# Mutating a nanobody against a Hyphomicrobium DUF1488 protein

The target, a DUF1488 domain-containing protein from Hyphomicrobium: MLRKLLNRPARCKGADDPAQPLLPTTEAAEIDGLAVRWIMTDGKKNIVCWARAAALEKLEANPDLEKASYLEAFQRHRQKFEAAAATIHKRGLLDGNAIVVRKENV

The starting nanobody: QVKLEESGGGLVQAGGSLRLSCAASGSTSIIKYMGWFRQAPGKEREFVADINARRGSTYYADSVKGRFTIYRDNYKNTVYLQMNSLKPEDTAVYYCNASRPSTDDEYWGQGTQVTVSS

The predicted pose of the binder on its target:
Amino acid sequence: MLRKLLNRPARCKGADDPAQPLLPTTEAAEIDGLAVRWIMTDGKKNIVCWARAAALEKLEANPDLEKASYLEAFQRHRQKFEAAAATIHKRGLLDGNAIVVRKENV
Amino acid sequence: QVKLEESGGGLVQAGGSLRLSCAASGSTSIIKYMGWFRQAPGKEREFVADINARRGSTYYADSVKGRFTIYRDNYKNTVYLQMNSLKPEDTAVYYCNASRPSTDDEYWGQGTQVTVSS
Repeated sequence: MLRKLLNRPARCKGADDPAQPLLPTTEAAEIDGLAVRWIMTDGKKNIVCWARAAALEKLEANPDLEKASYLEAFQRHRQKFEAAAATIHKRGLLDGNAIVVRKENV
Repeated sequence: QVKLEESGGGLVQAGGSLRLSCAASGSTSIIKYMGWFRQAPGKEREFVADINARRGSTYYADSVKGRFTIYRDNYKNTVYLQMNSLKPEDTAVYYCNASRPSTDDEYWGQGTQVTVSS
């Protein structure tokens, strides 16, 4: 509940604790409104991830991307979405309990 | 700015039907999708259906396919959700949503309660 690291100064040698890696799962991705929802894991729990439609449109270079094509577009760029999600996770920038990948992240 | 006004919620017995309406006003030319989400007590908000405001193509959640139909009035920026064969698990607050994906903008109505009694 509380962040316990707020008062720690930077370490003298600059080393930080390793982040938990964020890994793909076998659960199917699905279209959910203006996003594709998919599941990743940090080895302890599942983390819901969202690929926003604006990010899908950017990666496809298609501002007219139809919703019916969101899932196929996500699968074509899945590695980029997973890398962006891992970056957000490593930086601790979760939105509540979820990771939201927006067009700025890709 | 877009404003959304929902109507048509109420109490209905299982197997019954309701039609929800959502009227959009304001800067409506920017809207690409209009549709519906719902939220049951203790659950996350979930997508129900939407319609592309320009092309008219529709998309449905699997849980409502074949029972719900979304359609629009081309002249009034009004979207309807015809809900047939209602089940108790359809009980939720239904929210109208309008969106412009290119700007990642969403607009929400205040919600209308749908209650399906067994």

The site combined the target's exposed Leu34, an acidic stretch including Glu57, Asp64 and Glu66, and the basic Arg52, Lys67, Arg102 and Lys103. Residues are numbered sequentially along each chain, without an antibody scheme. Every structure and outcome here was computed, and none was measured.

## Trial 1: Tyr33Trp and Asn97Leu

Tyr33Trp in CDR1 and Asn97Leu in CDR3 were predicted to improve binding greatly. Tyr33 had packed on the target's Lys67 and hydrogen-bonded to its backbone; the larger tryptophan lost that bond but covered Glu66 too. Leu97 reached the target's Leu34, where asparagine had made no lasting contact. Extra buried surface may explain the gain, and both mutations were kept.

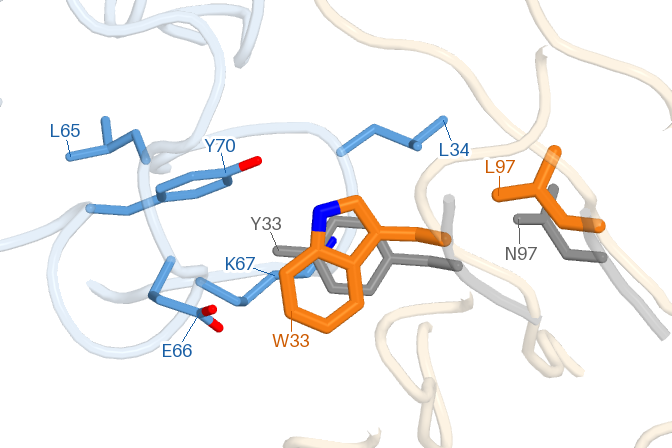
Tyr33Trp and Asn97Leu by the target's Leu34, Glu66 and Lys67, with old side chains gray, new ones orange and target residues blue. These views use one predicted model apiece and draw its polar contacts as dashes; the text goes by what most predictions agree on, which may be fewer bonds.

## Trial 2: Asn52Leu and Thr103Glu

Predicted binding fell sharply with Asn52Leu in CDR2 and Thr103Glu in CDR3. The original residues had only grazed the target's Glu66 and Lys103, respectively, and the variant could not be placed reliably. Such faint contacts do not explain the loss.

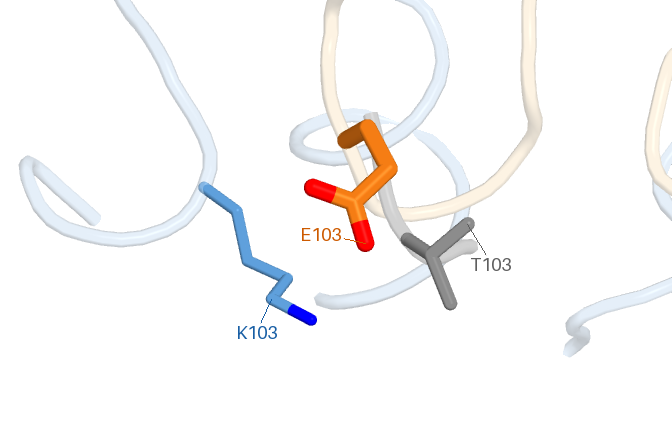
Thr103Glu beside the target's Lys103.

## Trial 3: Ser99Phe and Thr103Gln

Ser99Phe and Thr103Gln, both in CDR3, left predicted binding about level. Phenylalanine packed against the target's Leu34, which serine had merely brushed, and Ala53. Gln103 made no steady contact, and the binder's Arg54 lost its salt bridge to the target's Asp64, perhaps offsetting the packing. Neither mutation was kept.

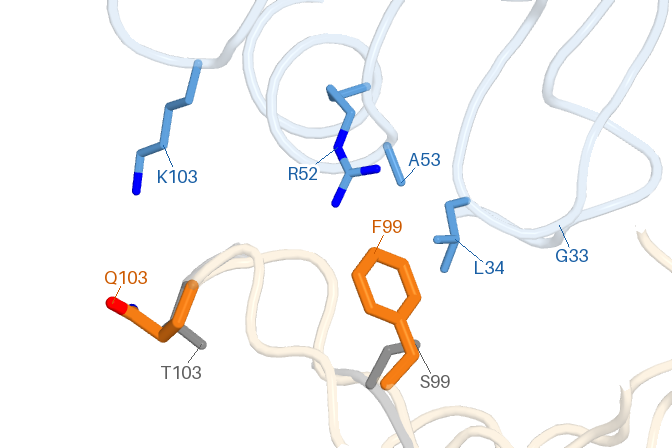
Ser99Phe and Thr103Gln near the target's Leu34, Ala53 and Lys103.

## Trial 4: Ser57Leu and Tyr59Leu

Two CDR2 mutations, Ser57Leu and Tyr59Leu, were predicted to impair binding severely. Ser57 had hydrogen-bonded to the target's Glu66, while Tyr59 lay against its Ile31, Lys67 and Ala68. No dependable pose emerged; leucine may be too bulky at 57 or a poor substitute for the ring at 59.

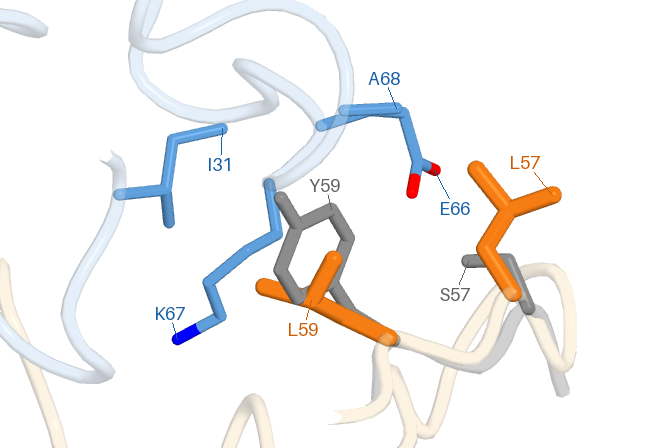
Ser57Leu and Tyr59Leu laid onto the earlier pose, near the target's Ile31, Glu66, Lys67 and Ala68.

## Trial 5: Trp33Tyr and Glu106Tyr

Reverting with Trp33Tyr while adding Glu106Tyr in CDR3 impaired predicted binding. Tyr33 regained its backbone bond to the target's Lys67 but stopped covering Glu66. Tyr106 replaced a salt bridge to the target's Arg52 with packing and a neutral hydrogen bond. Either the smaller ring or the missing charge could be responsible.

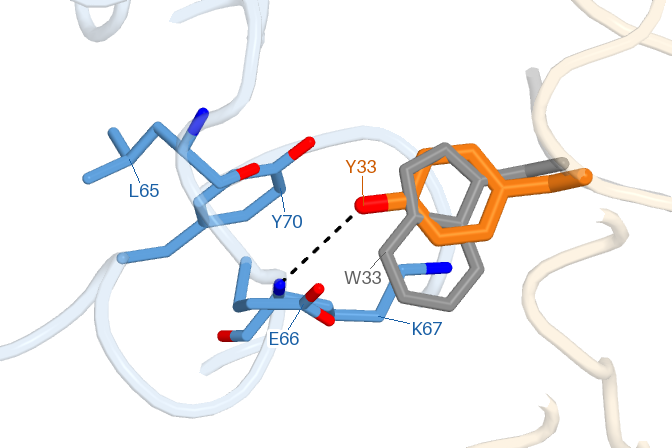
Trp33Tyr beside the target's Glu66, Lys67 and Tyr70.

## Trial 6: Lys32His and Arg54Met

A large predicted loss of binding followed Lys32His in CDR1 and Arg54Met in CDR2. Both original residues had formed salt bridges with the target's Asp64, and Lys32 also bonded to the target's Pro63 backbone. The variant's placement was uncertain, plausibly because this acidic stretch had lost two positive partners.

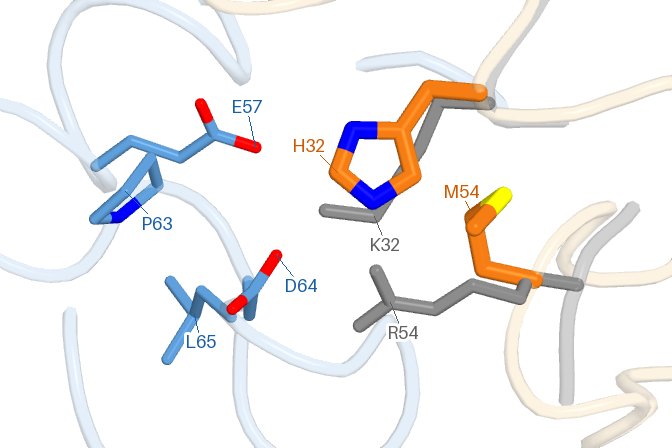
Lys32His and Arg54Met near the target's Glu57, Pro63 and Asp64.

## Trial 7: Asp50Pro and Ser102Tyr

Asp50Pro in CDR2, paired with Ser102Tyr in CDR3, was predicted to weaken binding greatly. Asp50 had paired with the target's Lys67, and Ser102 made a backbone hydrogen bond to its Lys103. No convincing complex formed. Proline removes the charge and could distort the backbone, while tyrosine might crowd the interface.

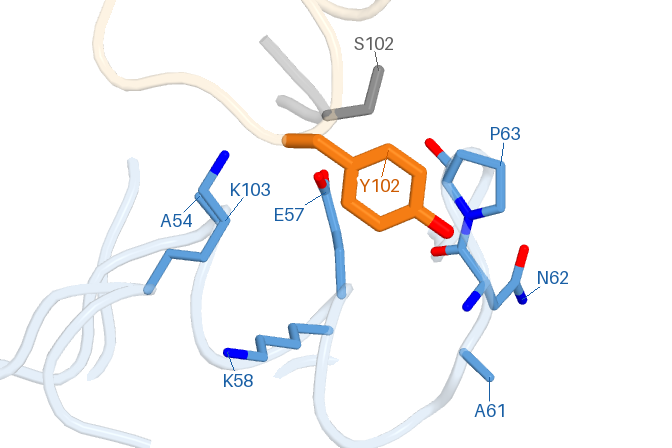
Ser102Tyr near the target's Glu57, Pro63 and Lys103.

## Trial 8: Lys32Pro and Leu97Phe

With Lys32Pro and Leu97Phe, modelled binding was much worse, and the pose became unreliable. Proline cannot reproduce lysine's bonds to the target's Pro63 and Asp64, and phenylalanine may not fit where leucine met the target's Leu34.

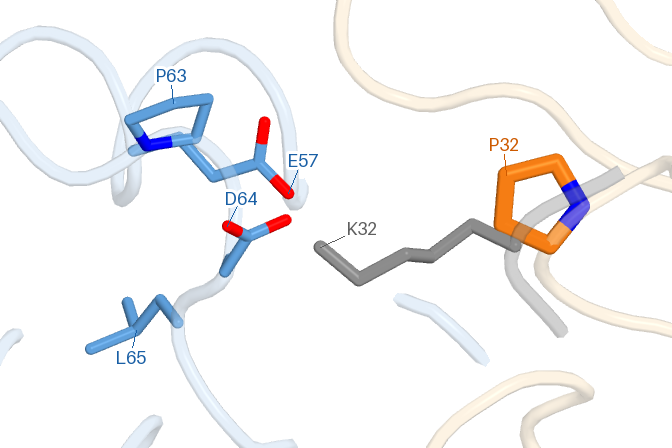
Lys32Pro beside the target's Pro63 and Asp64.

## Trial 9: Ser99His and Glu106Gly

Ser99His with Glu106Gly was predicted to impair binding. Histidine packed on the target's Leu34 better than serine had, but glycine gave up both Leu34 packing and the salt bridge to the target's Arg52. As in trial 5, removing this acid accompanied a loss.

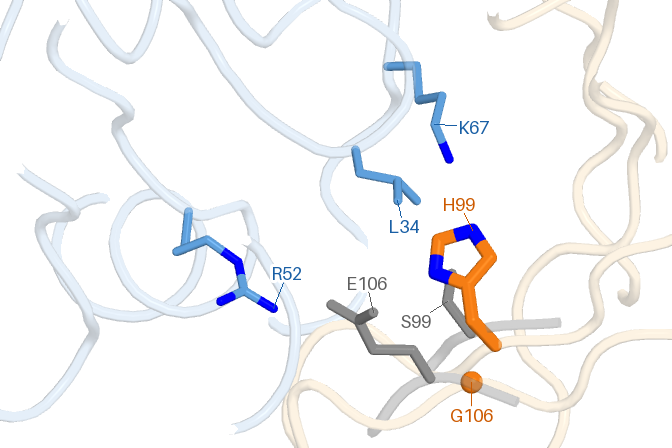
Ser99His and Glu106Gly with the target's Leu34, Arg52 and Lys67.

## Trial 10: Ser57Asp and Asp104Asn

Binding was computed to suffer badly from Ser57Asp and the CDR3 mutation Asp104Asn, with no trustworthy pose. Asp104 had bridged the target's Arg52 and Arg102, despite the target's like-charged Glu104 nearby. Asparagine cannot make those salt bridges, and Asp57 might repel the target's Glu66, serine's former partner.

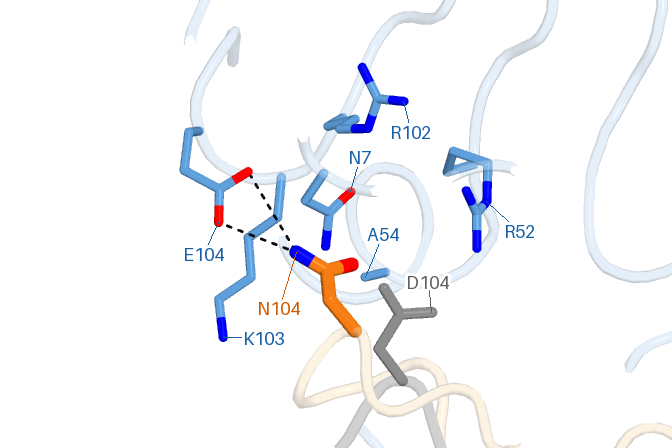
Asp104Asn among the target's Arg52, Arg102 and Glu104.

## Trial 11: Arg54Val and Ser57Ile

Arg54Val and Ser57Ile brought a steep drop in predicted binding. They replaced the partners of the target's Asp64 and Glu66, respectively, with branched hydrocarbons, and the variant found no clear placement. Nonpolar bulk probably suits these acids poorly.

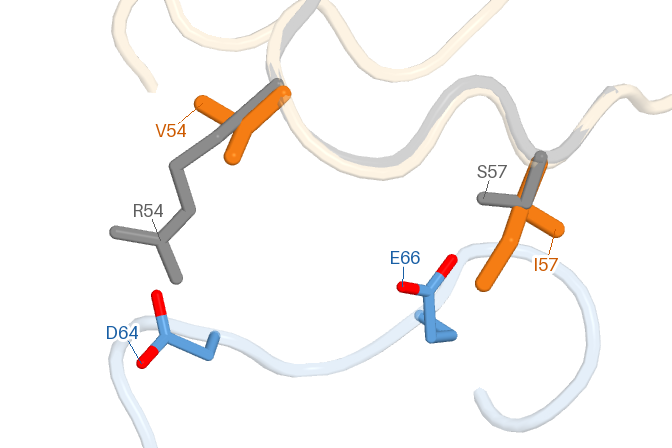
Arg54Val and Ser57Ile laid onto the earlier pose, beside the target's Asp64 and Glu66.

## Trial 12: Ser57Ala and Ser99Tyr

Ser57Ala and Ser99Tyr were predicted to improve binding. Alanine gave up the hydrogen bond to the target's Glu66, so that bond was evidently dispensable here. Tyr99 packed on the target's Leu34 and bonded to its Ala54 backbone, a bond neither phenylalanine nor histidine had made. The binder's Lys32 also switched from the target's Asp64 to Glu57. This became the best design so far.

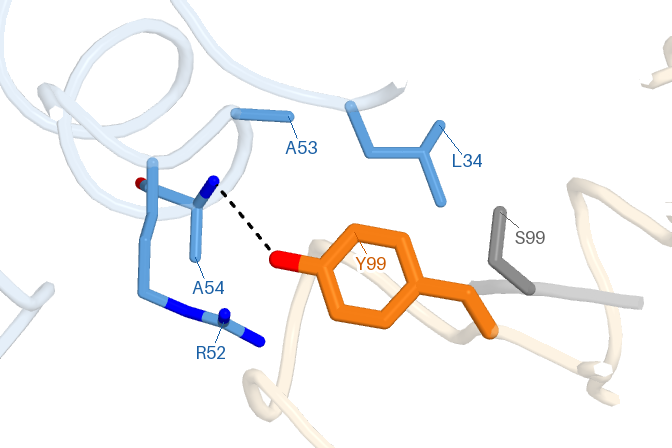
Ser99Tyr with the target's Leu34, Arg52, Ala53 and Ala54.

## Trial 13: Leu97Lys and Pro101Leu

In CDR3, Leu97Lys and Pro101Leu were predicted to impair binding heavily. Leu97 had by then only skimmed the target's Leu34, while Pro101 rested on its Ala53 and Glu57. The pose was left in doubt, perhaps because of a charge near Leu34 or a loop loosened without proline.

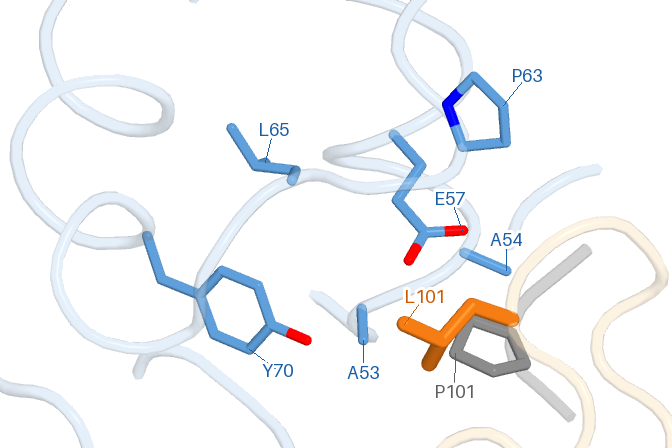
Pro101Leu near the target's Ala53, Ala54 and Glu57.

## Trial 14: Tyr99Leu and Pro101Lys

Modelled binding declined with Tyr99Leu and Pro101Lys. Leucine still touched the target's Leu34 but could not bond to Ala54, and lysine lost proline's packing. The nanobody shifted, breaking its Lys32 bonds to the target backbone and its Asp104 salt bridge to the target's Arg52. The replaced pair may have helped hold it in position.

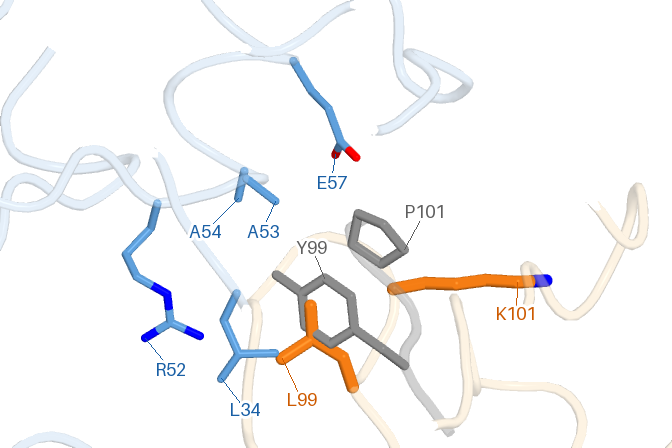
Tyr99Leu and Pro101Lys near the target's Leu34, Ala54 and Glu57.

## Trial 15: Trp33Tyr and Tyr99Ser

Two reversions, Trp33Tyr and Tyr99Ser, made predicted binding far worse. Tyr33 kept tryptophan's packing on the target's Leu34 and Lys67 and added a backbone bond. Ser99 lost the bond to the target's Ala54 and hardly reached Leu34. The contacts point toward position 99, though the effects were not separated.

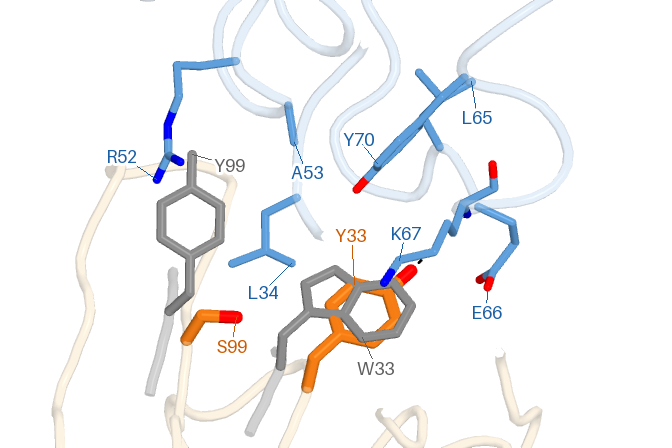
Trp33Tyr and Tyr99Ser around the target's Leu34, Arg52 and Lys67.

## Trial 16: Thr28Ile and Leu97Asn

Thr28Ile in CDR1 and the reversion Leu97Asn made little difference to predicted binding and were not kept. Neither residue at 28 engaged the target, and asparagine, like leucine, only brushed the target's Leu34. This hints that Trp33 mattered more in trial 1, although the design had since changed.

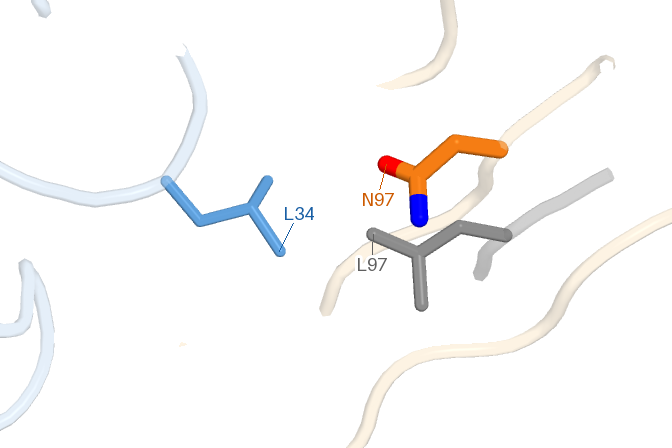
Leu97Asn beside the target's Leu34.

## Trial 17: Arg55Gly and Leu97Asn

Combining Arg55Gly in CDR2 with Leu97Asn was predicted to impair binding. Asn97 again stayed marginal, while glycine lost arginine's salt bridge to the target's Glu66. Since Leu97Asn had just been tolerated, glycine is the likelier cause, through lost contact or added flexibility.

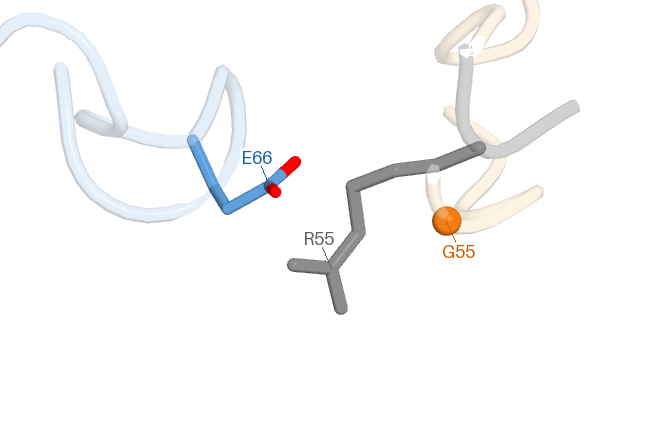
Arg55Gly beside the target's Glu66.

## Trial 18: Arg55Gln and Glu106Asp

Predicted binding improved with Arg55Gln and Glu106Asp, and both were kept. Glutamine only grazed the target's Glu66, so the lost salt bridge alone probably does not explain trial 17. The shorter Asp106 still paired with the target's Arg52. CDR3 seemed to settle closer: Tyr99 gained packing on the target's Arg52, Pro101 on its Ala54, and Asp104 bonded to its Lys103 backbone.

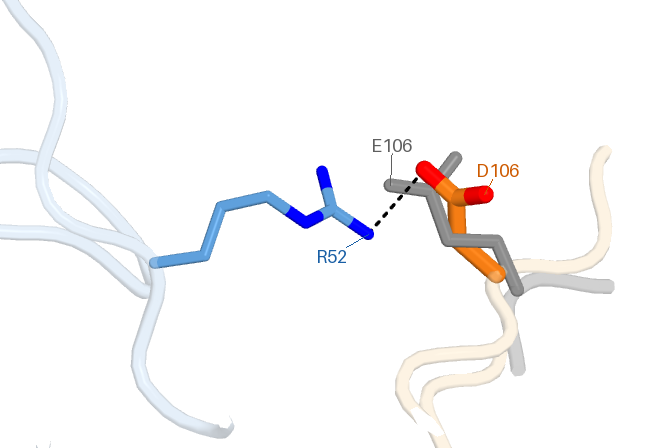
Glu106Asp beside the target's Arg52.

## The final design

Trial 18 gave the overall best design, carrying Tyr33Trp, Arg55Gln, Ser57Ala, Asn97Leu, Ser99Tyr and Glu106Asp. It had a confidently modelled interface and was predicted to bind far better than the start.

Its sequence: QVKLEESGGGLVQAGGSLRLSCAASGSTSIIKWMGWFRQAPGKEREFVADINARQGATYYADSVKGRFTIYRDNYKNTVYLQMNSLKPEDTAVYYCLAYRPSTDDDYWGQGTQVTVSS

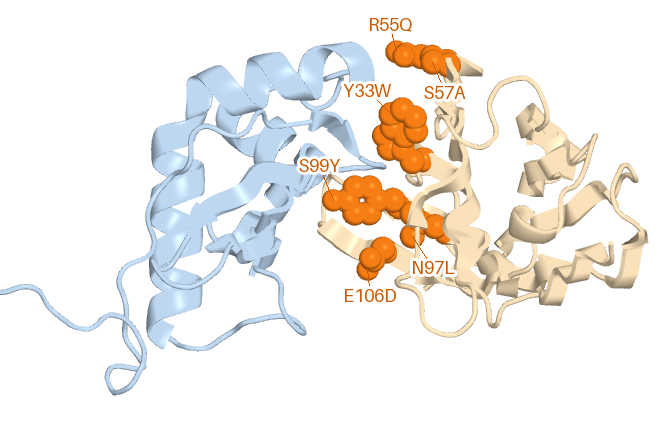
The final complex, with the target pale blue, the binder pale orange and mutated side chains as orange spheres.

## What this target wants

Because mutations came in pairs, individual preferences remain inferences. The predictions favor two aromatics around the target's Leu34: tryptophan at binder position 33, which also covers Glu66 and Lys67, and tyrosine at 99, which can bond to the Ala54 backbone.

They also favor matched charges, with the binder's Lys32 facing the target's acidic stretch, Asp50 facing Lys67, and acids at 104 and 106 facing Arg52. The binder's Asn52 and Tyr59, which ended up hydrogen-bonded to the target's Glu66, look worth retaining, as do Arg54, Pro101 and Ser102.

The predictions argue against removing those charges, putting bulk or an acid at binder position 57, placing glycine at 55, or introducing proline at 32 or 50.